Mutating a minibinder against a cellobiose transporter subunit

The target was subunit IIA of the cellobiose-specific PTS, a bacterial sugar uptake system. Its site was a long, mostly helical surface mixing nonpolar and polar side chains.

Target sequence: MNEKIFEISFGIIGHAGDAKSTAHEALAEAKEGNFEKARELLKEASETLNKAHRFQTELIQAEASGEKTEMGVVLVHSQDHLMTTMNFLQLAKEFVDMYEFIFKKIG

The starting minibinder, 75 residues long: QNPFEEFARLPAGREERLARLEDVRRSTDQFDRMLEEVRREAGDLLPPEVYNSVKRAIRESFDDVDEAMEAVRRQ

This is the structural model for those sequences.
Amino acid sequence: MNEKIFEISFGIIGHAGDAKSTAHEALAEAKEGNFEKARELLKEASETLNKAHRFQTELIQAEASGEKTEMGVVLVHSQDHLMTTMNFLQLAKEFVDMYEFIFKKIG
Amino acid sequence: QNPFEEFARLPAGREERLARLEDVRRSTDQFDRMLEEVRREAGDLLPPEVYNSVKRAIRESFDDVDEAMEAVRRQ
């Protein structure tokens, strides 16, 4: 795996990991009724995930240009992080909305 | 638009790509279980329209992942 593929992979892992951690915090805030903070964290997580997506775009462009890309352990882990984080964030947003509805009925 | 389609096309072995999509499916299943727990605990505090909206999002994720897995199997 060449140096560029390692850089792309670590970029994905780093930003996707940060985005997922931030989305976990958003869920925790929503469970405590802190919806302004939860939505701030969801916005932050989305912006961070967009950075990981830009690295993914570089990978797709490299393959389209005919540059051969080999899937190593690091690259495979980066794809797992990206996919699971994208899914997690999408569903976390739905759950924050749901917790807000529930909390409004309590109060 | 299927967000997992792009990953199904990555230059990796078929078995490895399926394993990664299974990880997403497992994560989606955890959210499905969490929704049912919230429904049980919240009872009438969780309106049917809110439950159905979240359930639909989870179902769409399952469908998207399964579609991507099928596309990989056809390769």

All structures and outcomes here were computed rather than measured, and real binding may differ. Throughout, mutated residues belong to the binder, and the partners they touch belong to the target.

1. We began with Phe7→Trp + Leu46→Met. Phe7 lay against Gln79, Leu82 and Met83, and Leu46 against Met98 and Ile102. The variant was one to drop, predicted to bind worse. Met46 kept both partners, while Trp7 traded Leu82 for Asp80, so perhaps the larger ring fitted poorly.

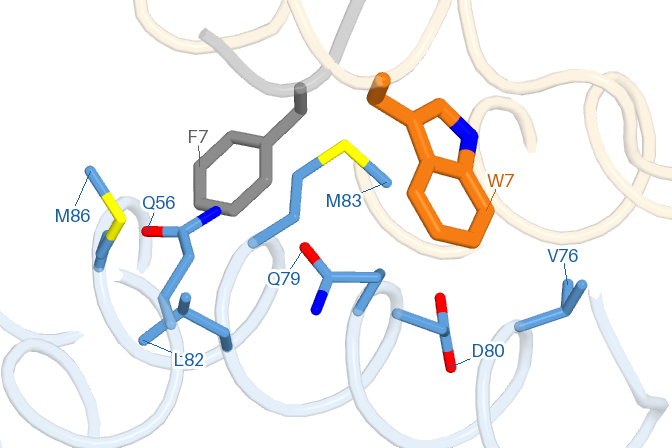
Phe7→Trp, with the old side chain gray, the new one orange and target residues, including Asp80, Leu82 and Met83, blue. Each close-up shows one of several predicted models, with close polar atoms joined by dashes; the text follows the consensus of the predictions, so the two can differ.

2. Next came Phe4→Tyr + Asp23→Asn + Pro47→Ser. Phe4 touched Met83 and Asn87, Asp23 sat beside Asp80, and Pro47 grazed Lys105. With these mutations, modelled association seemed to improve, and all three were kept. Tyr4 hydrogen-bonded to Asn87 and Asn23 to Asp80, while Ser47 remained peripheral. Replacing repulsion between two acids with a hydrogen bond plausibly contributed.

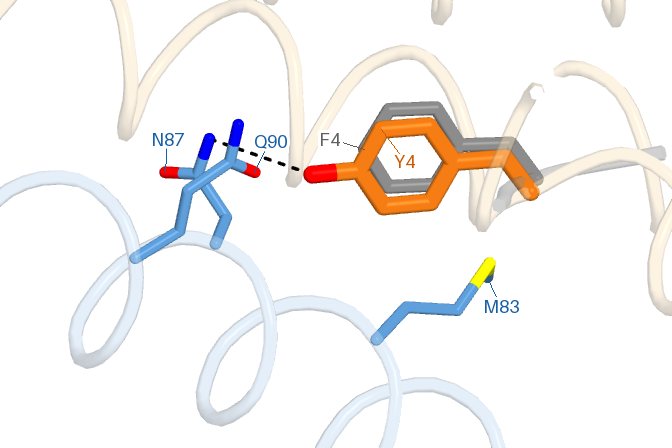
Phe4→Tyr beside target Met83, Asn87 and Gln90.

3. Glu16→Trp + Ser47→Tyr replaced residues that rested on Val76 and brushed Lys105, respectively. Against the best design so far, this pair lost on predicted binding. Trp16 reached Val73, Val76 and His77, and Tyr47 met Phe101 and Lys105. But the binder shifted, its Phe7 leaving Gln79 and Met83, which may have outweighed the added packing.

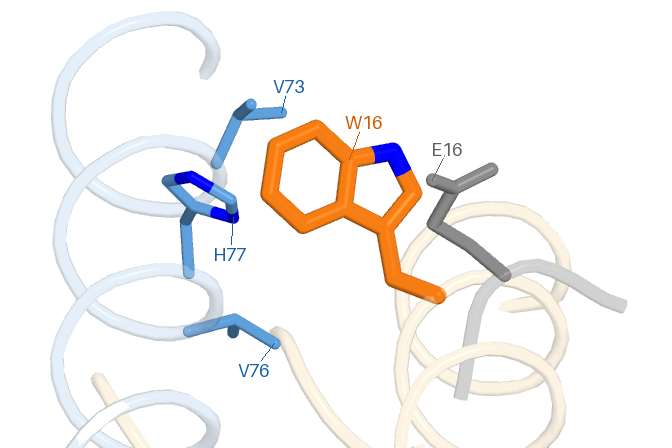
Glu16→Trp near target Val73, Val76 and His77, with the old binder superimposed on the new pose.

4. Before Thr28→Asn + Leu45→Glu, Thr28 hydrogen-bonded to Asn87 and touched Leu91, while Leu45 covered Ile102, Lys105 and Ile106. When the pair was introduced, computed binding declined. Asn28 still bonded to Asn87 but left Leu91, Glu45 retained only Ile106, and binder Asn23 and Ser27 lost hydrogen bonds. A carboxylate probably suited the isoleucine patch poorly.

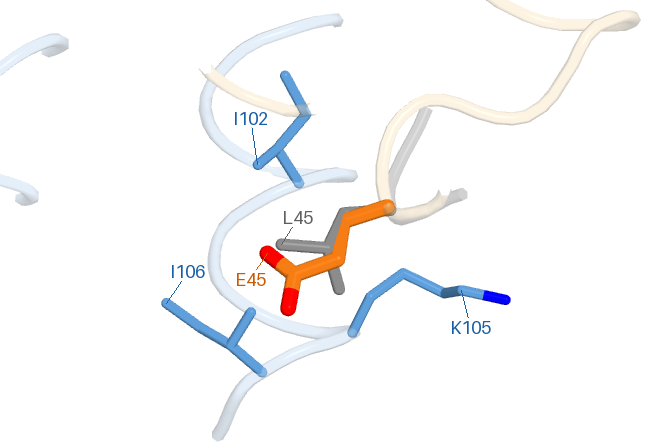
Leu45→Glu beside target Ile102, Lys105 and Ile106.

5. The next change was Pro11→Val + Arg20→Leu. Pro11 touched Glu63, while Arg20 lay on Val76 and formed a salt bridge with Asp80. The predicted hold on the target was tighter, and both mutations stayed. Val11 met Met71 and Gln79, and Leu20 contacted Val76, Asp80 and Met83. Nonpolar packing against the methionines may have more than repaid the lost salt bridge.

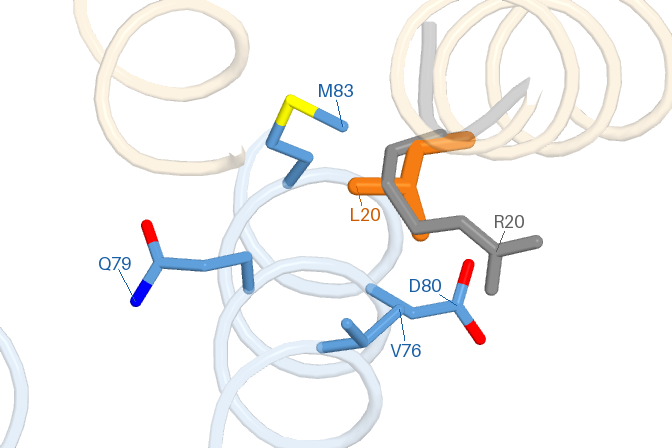
Arg20→Leu among target Val76, Asp80 and Met83.

6. In Leu10→Lys + Val50→Ile, the old leucine nestled among Leu59, Ile60, Glu63 and Gln79, and the valine touched Met98 and Phe101. This variant was discarded, with weaker binding expected. Ile50 kept its partners, but Lys10 held only Ile60, suggesting that a charged chain could not replace leucine's packing.

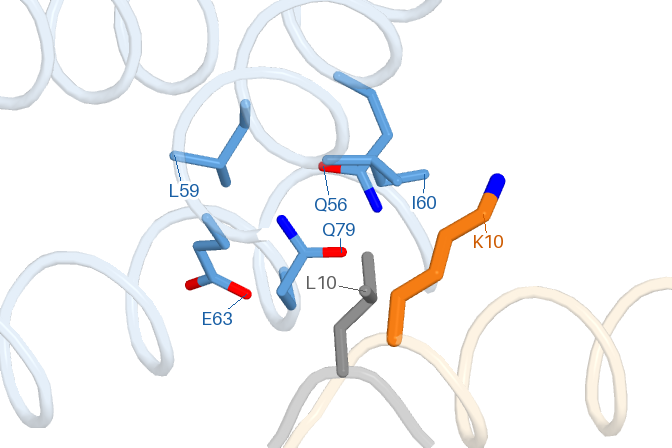
Leu10→Lys near target Leu59, Ile60 and Glu63.

7. Leu10→Asn + Thr28→Phe altered that same leucine and the threonine bonded to Asn87. With these mutations, modelled association seemed to deteriorate sharply. Asn10 only skimmed the target, and Phe28 lay on Asn87 and Leu91 without the hydrogen bond. Giving up both nonpolar packing and a polar anchor could explain the large drop.

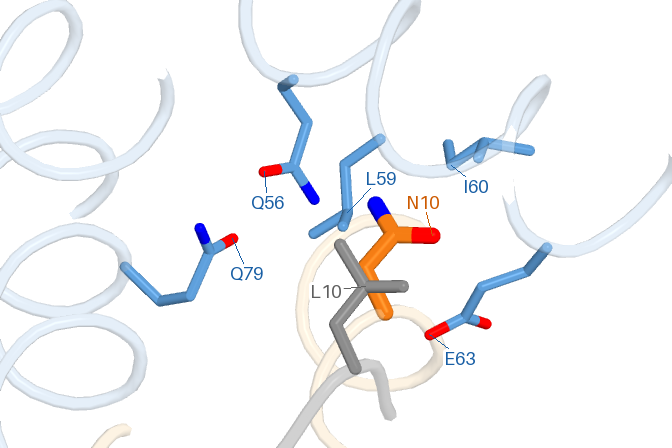
Leu10→Asn near target Gln56, Leu59 and Gln79.

8. Then came Ala12→Asp + Ser27→Thr + Phe31→Val. Ala12 grazed Met71, Ser27 bonded to Asn87, and Phe31 sat among the target's Leu27, Phe88, Leu91, Ala92 and Phe95. Against the best design so far, the trio was predicted to lose. Asp12 made little contact, Thr27 exchanged the hydrogen bond for contact with Phe88, and Val31 missed target Leu27 and Ala92, probably underfilling that hydrophobic pocket.

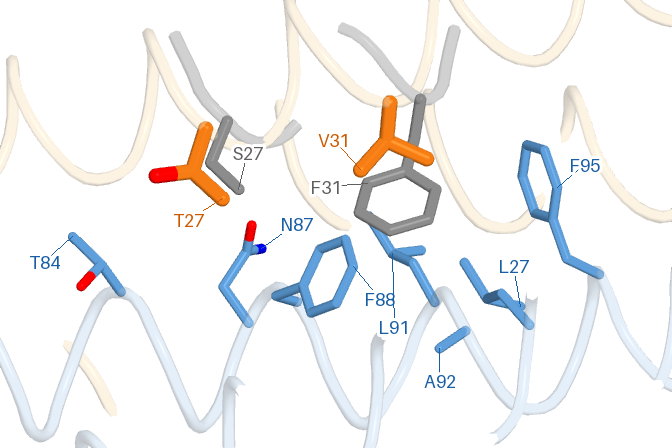
Phe31→Val + Ser27→Thr with target Leu27, Asn87, Phe88 and Phe95.

9. Before Leu20→Pro + Asp44→Ala + Leu46→Tyr, Leu20 touched Val76, Asp80 and Met83, Asp44 brushed Lys105, and Leu46 met Met98 and Ile102. When these went in, computed binding held about steady, and they were not adopted. Pro20 added Gln79, Ala44 had no lasting partner, and Tyr46 merely grazed Lys105. Gains around binder position 20 may have offset losses elsewhere.

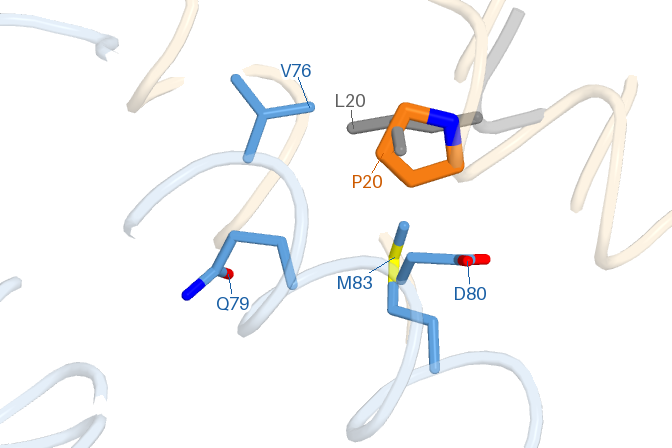
Leu20→Pro among target Val76, Gln79, Asp80 and Met83.

10. The change Leu10→Asn + Thr28→Ile revisited the leucine on the Leu59 patch and the threonine bonded to Asn87. The expected effect was a looser hold. Asn10 hydrogen-bonded to Gln79 but lost Ile60 and Glu63, while Ile28 touched Asn87 without bonding. Apparently the new hydrogen bond could not cover those losses.

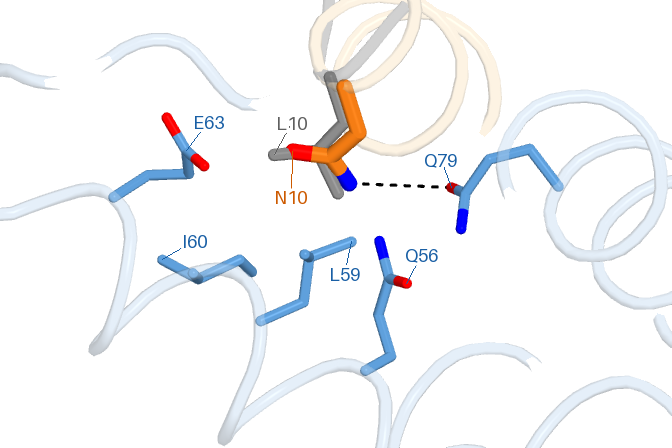
Leu10→Asn beside target Leu59, Ile60 and Gln79.

11. In Glu6→Asn + Ala12→Ile + Leu45→Val, Glu6 had touched Ile60, Ala12 had skimmed Met71, and Leu45 had covered Ile102, Lys105 and Ile106. The variant offered no clear predicted gain or loss and was set aside. Asn6 left the target and Ile12 made only glancing contact. Val45 kept leucine's partners, suggesting that a smaller nonpolar residue sufficed.

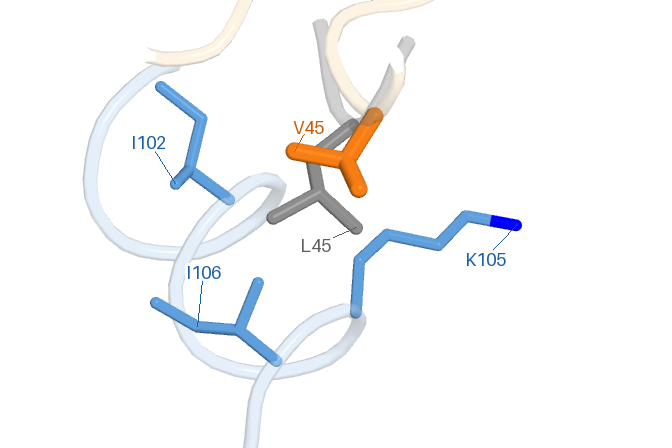
Leu45→Val beside target Ile102, Lys105 and Ile106.

12. Phe7→Tyr + Leu10→Val changed the ring now touching His53, Gln56, Leu82, Met83 and Met86, and the leucine on the Leu59 patch. With this pair, modelled association seemed to hold, so the best design so far stood. Tyr7 hydrogen-bonded to His53, and Val10 kept Leu59, Ile60 and Gln79. Both conservative replacements probably preserved enough packing.

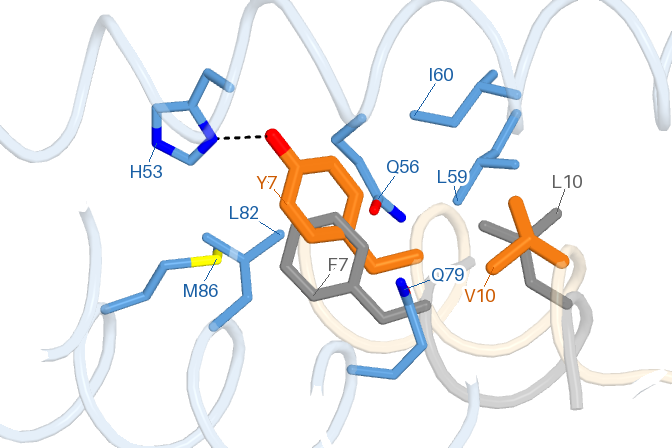
Phe7→Tyr + Leu10→Val with target His53, Leu59, Ile60 and Leu82.

13. Phe31→Val + Leu46→Tyr replaced the ring in the Phe88 pocket and the leucine on Met98 and Ile102. Against the best design so far, it lost heavily on predicted binding. The binder could not be placed reliably, so no contacts explained the result. Since Tyr46 was tolerated in design 9, suspicion fell on Val31 or the combination.

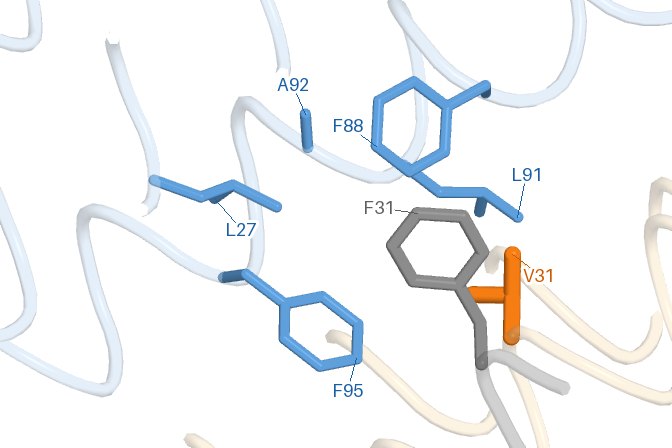
Phe31→Val with target Leu27, Phe88, Leu91 and Phe95.

14. Before Tyr4→Leu + Leu10→Asp + Val11→Phe, Tyr4 touched Met86 and bonded to Asn87, Leu10 covered the Leu59 patch, and Val11 met Met71 and Gln79. When the three were introduced, predicted binding declined. Leu4 touched only Met83, and neither Asp10 nor Phe11 kept a stable contact. An acid was presumably unwelcome beside the target's Leu59 and Glu63.

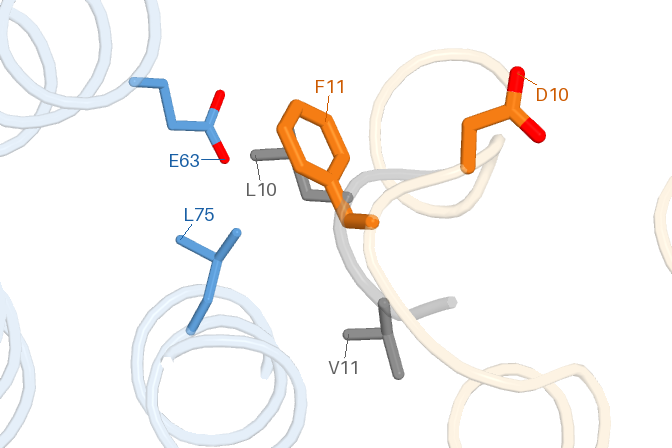
Leu10→Asp + Val11→Phe with target Glu63 and Leu75, the old binder superimposed on the new pose.

15. The next change was Phe7→Met + Ser27→Glu. Phe7 touched His53, Gln56, Leu82, Met83 and Met86, and Ser27 bonded to Asn87. The computed hold was tighter, and both mutations were carried forward. Met7 kept just the nonpolar partners. Glu27 formed a salt bridge with target Lys20, lay against Thr84 and Phe88, and hydrogen-bonded to Asn87 and the Phe88 backbone. Its reach and charge likely helped, though neither mutation was tested alone.

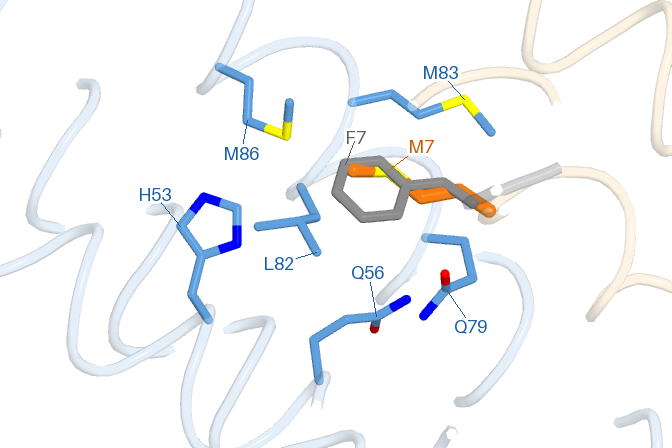
Phe7→Met among target Leu82, Met83 and Met86.

16. Met7→Asp + Glu16→Ile + Phe31→Met replaced the methionine on Leu82, Met83 and Met86, a glutamate without a regular partner, and the ring in the Phe88 pocket. This variant was dropped, predicted to bind far worse. The binder shifted, Asp7 disengaged, Ile16 touched His77, and Met31 lost Ala92. Facing a nonpolar patch with a charge was plausibly part of the cost.

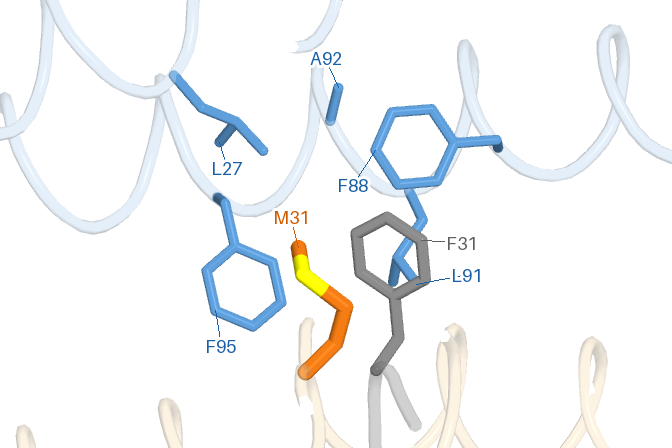
Phe31→Met among target Phe88, Leu91, Ala92 and Phe95.

The best overall was design 15, carrying Phe4→Tyr + Phe7→Met + Pro11→Val + Arg20→Leu + Asp23→Asn + Ser27→Glu + Pro47→Ser. It was predicted to bind far better than the start, with a confidently modelled interface.

Its sequence: QNPYEEMARLVAGREERLALLENVRRETDQFDRMLEEVRREAGDLLSPEVYNSVKRAIRESFDDVDEAMEAVRRQ

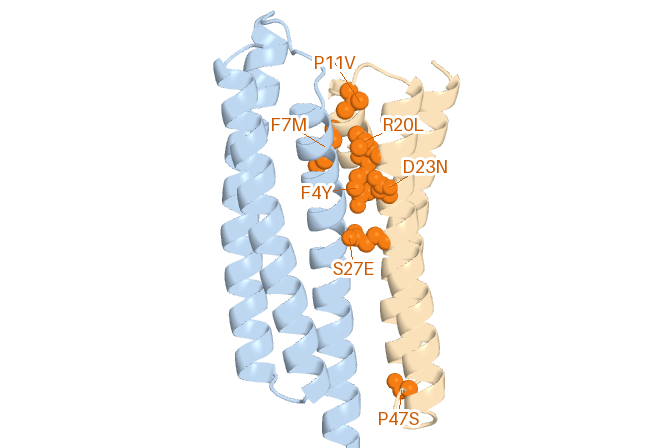
The final complex, with the target pale blue, the binder pale orange and side chains differing from the start as orange spheres.

So what did this target want? Mutations always came in groups, so the lessons for single positions were inferences. The predictions favored a long hydrophobic face on the binder: methionine, phenylalanine or tyrosine at 7, leucine or valine at 10 and 45, valine at 11, a nonpolar residue at 20, and phenylalanine filling the pocket at 31. Binder Met34, Leu35, Val38, Val50 and Val54 extended that face around target Phe95 and Met98.

In the polar middle, the predictions favored binder Asn23 facing target Asp80, Glu27 reaching target Lys20, and Thr28 bonding to target Asn87. They generally disfavored designs with charges at binder positions 7, 10 or 45, asparagine at 10, or any tested replacement of Thr28 or Phe31, as well as bulky additions that gained contacts while displacing the binder.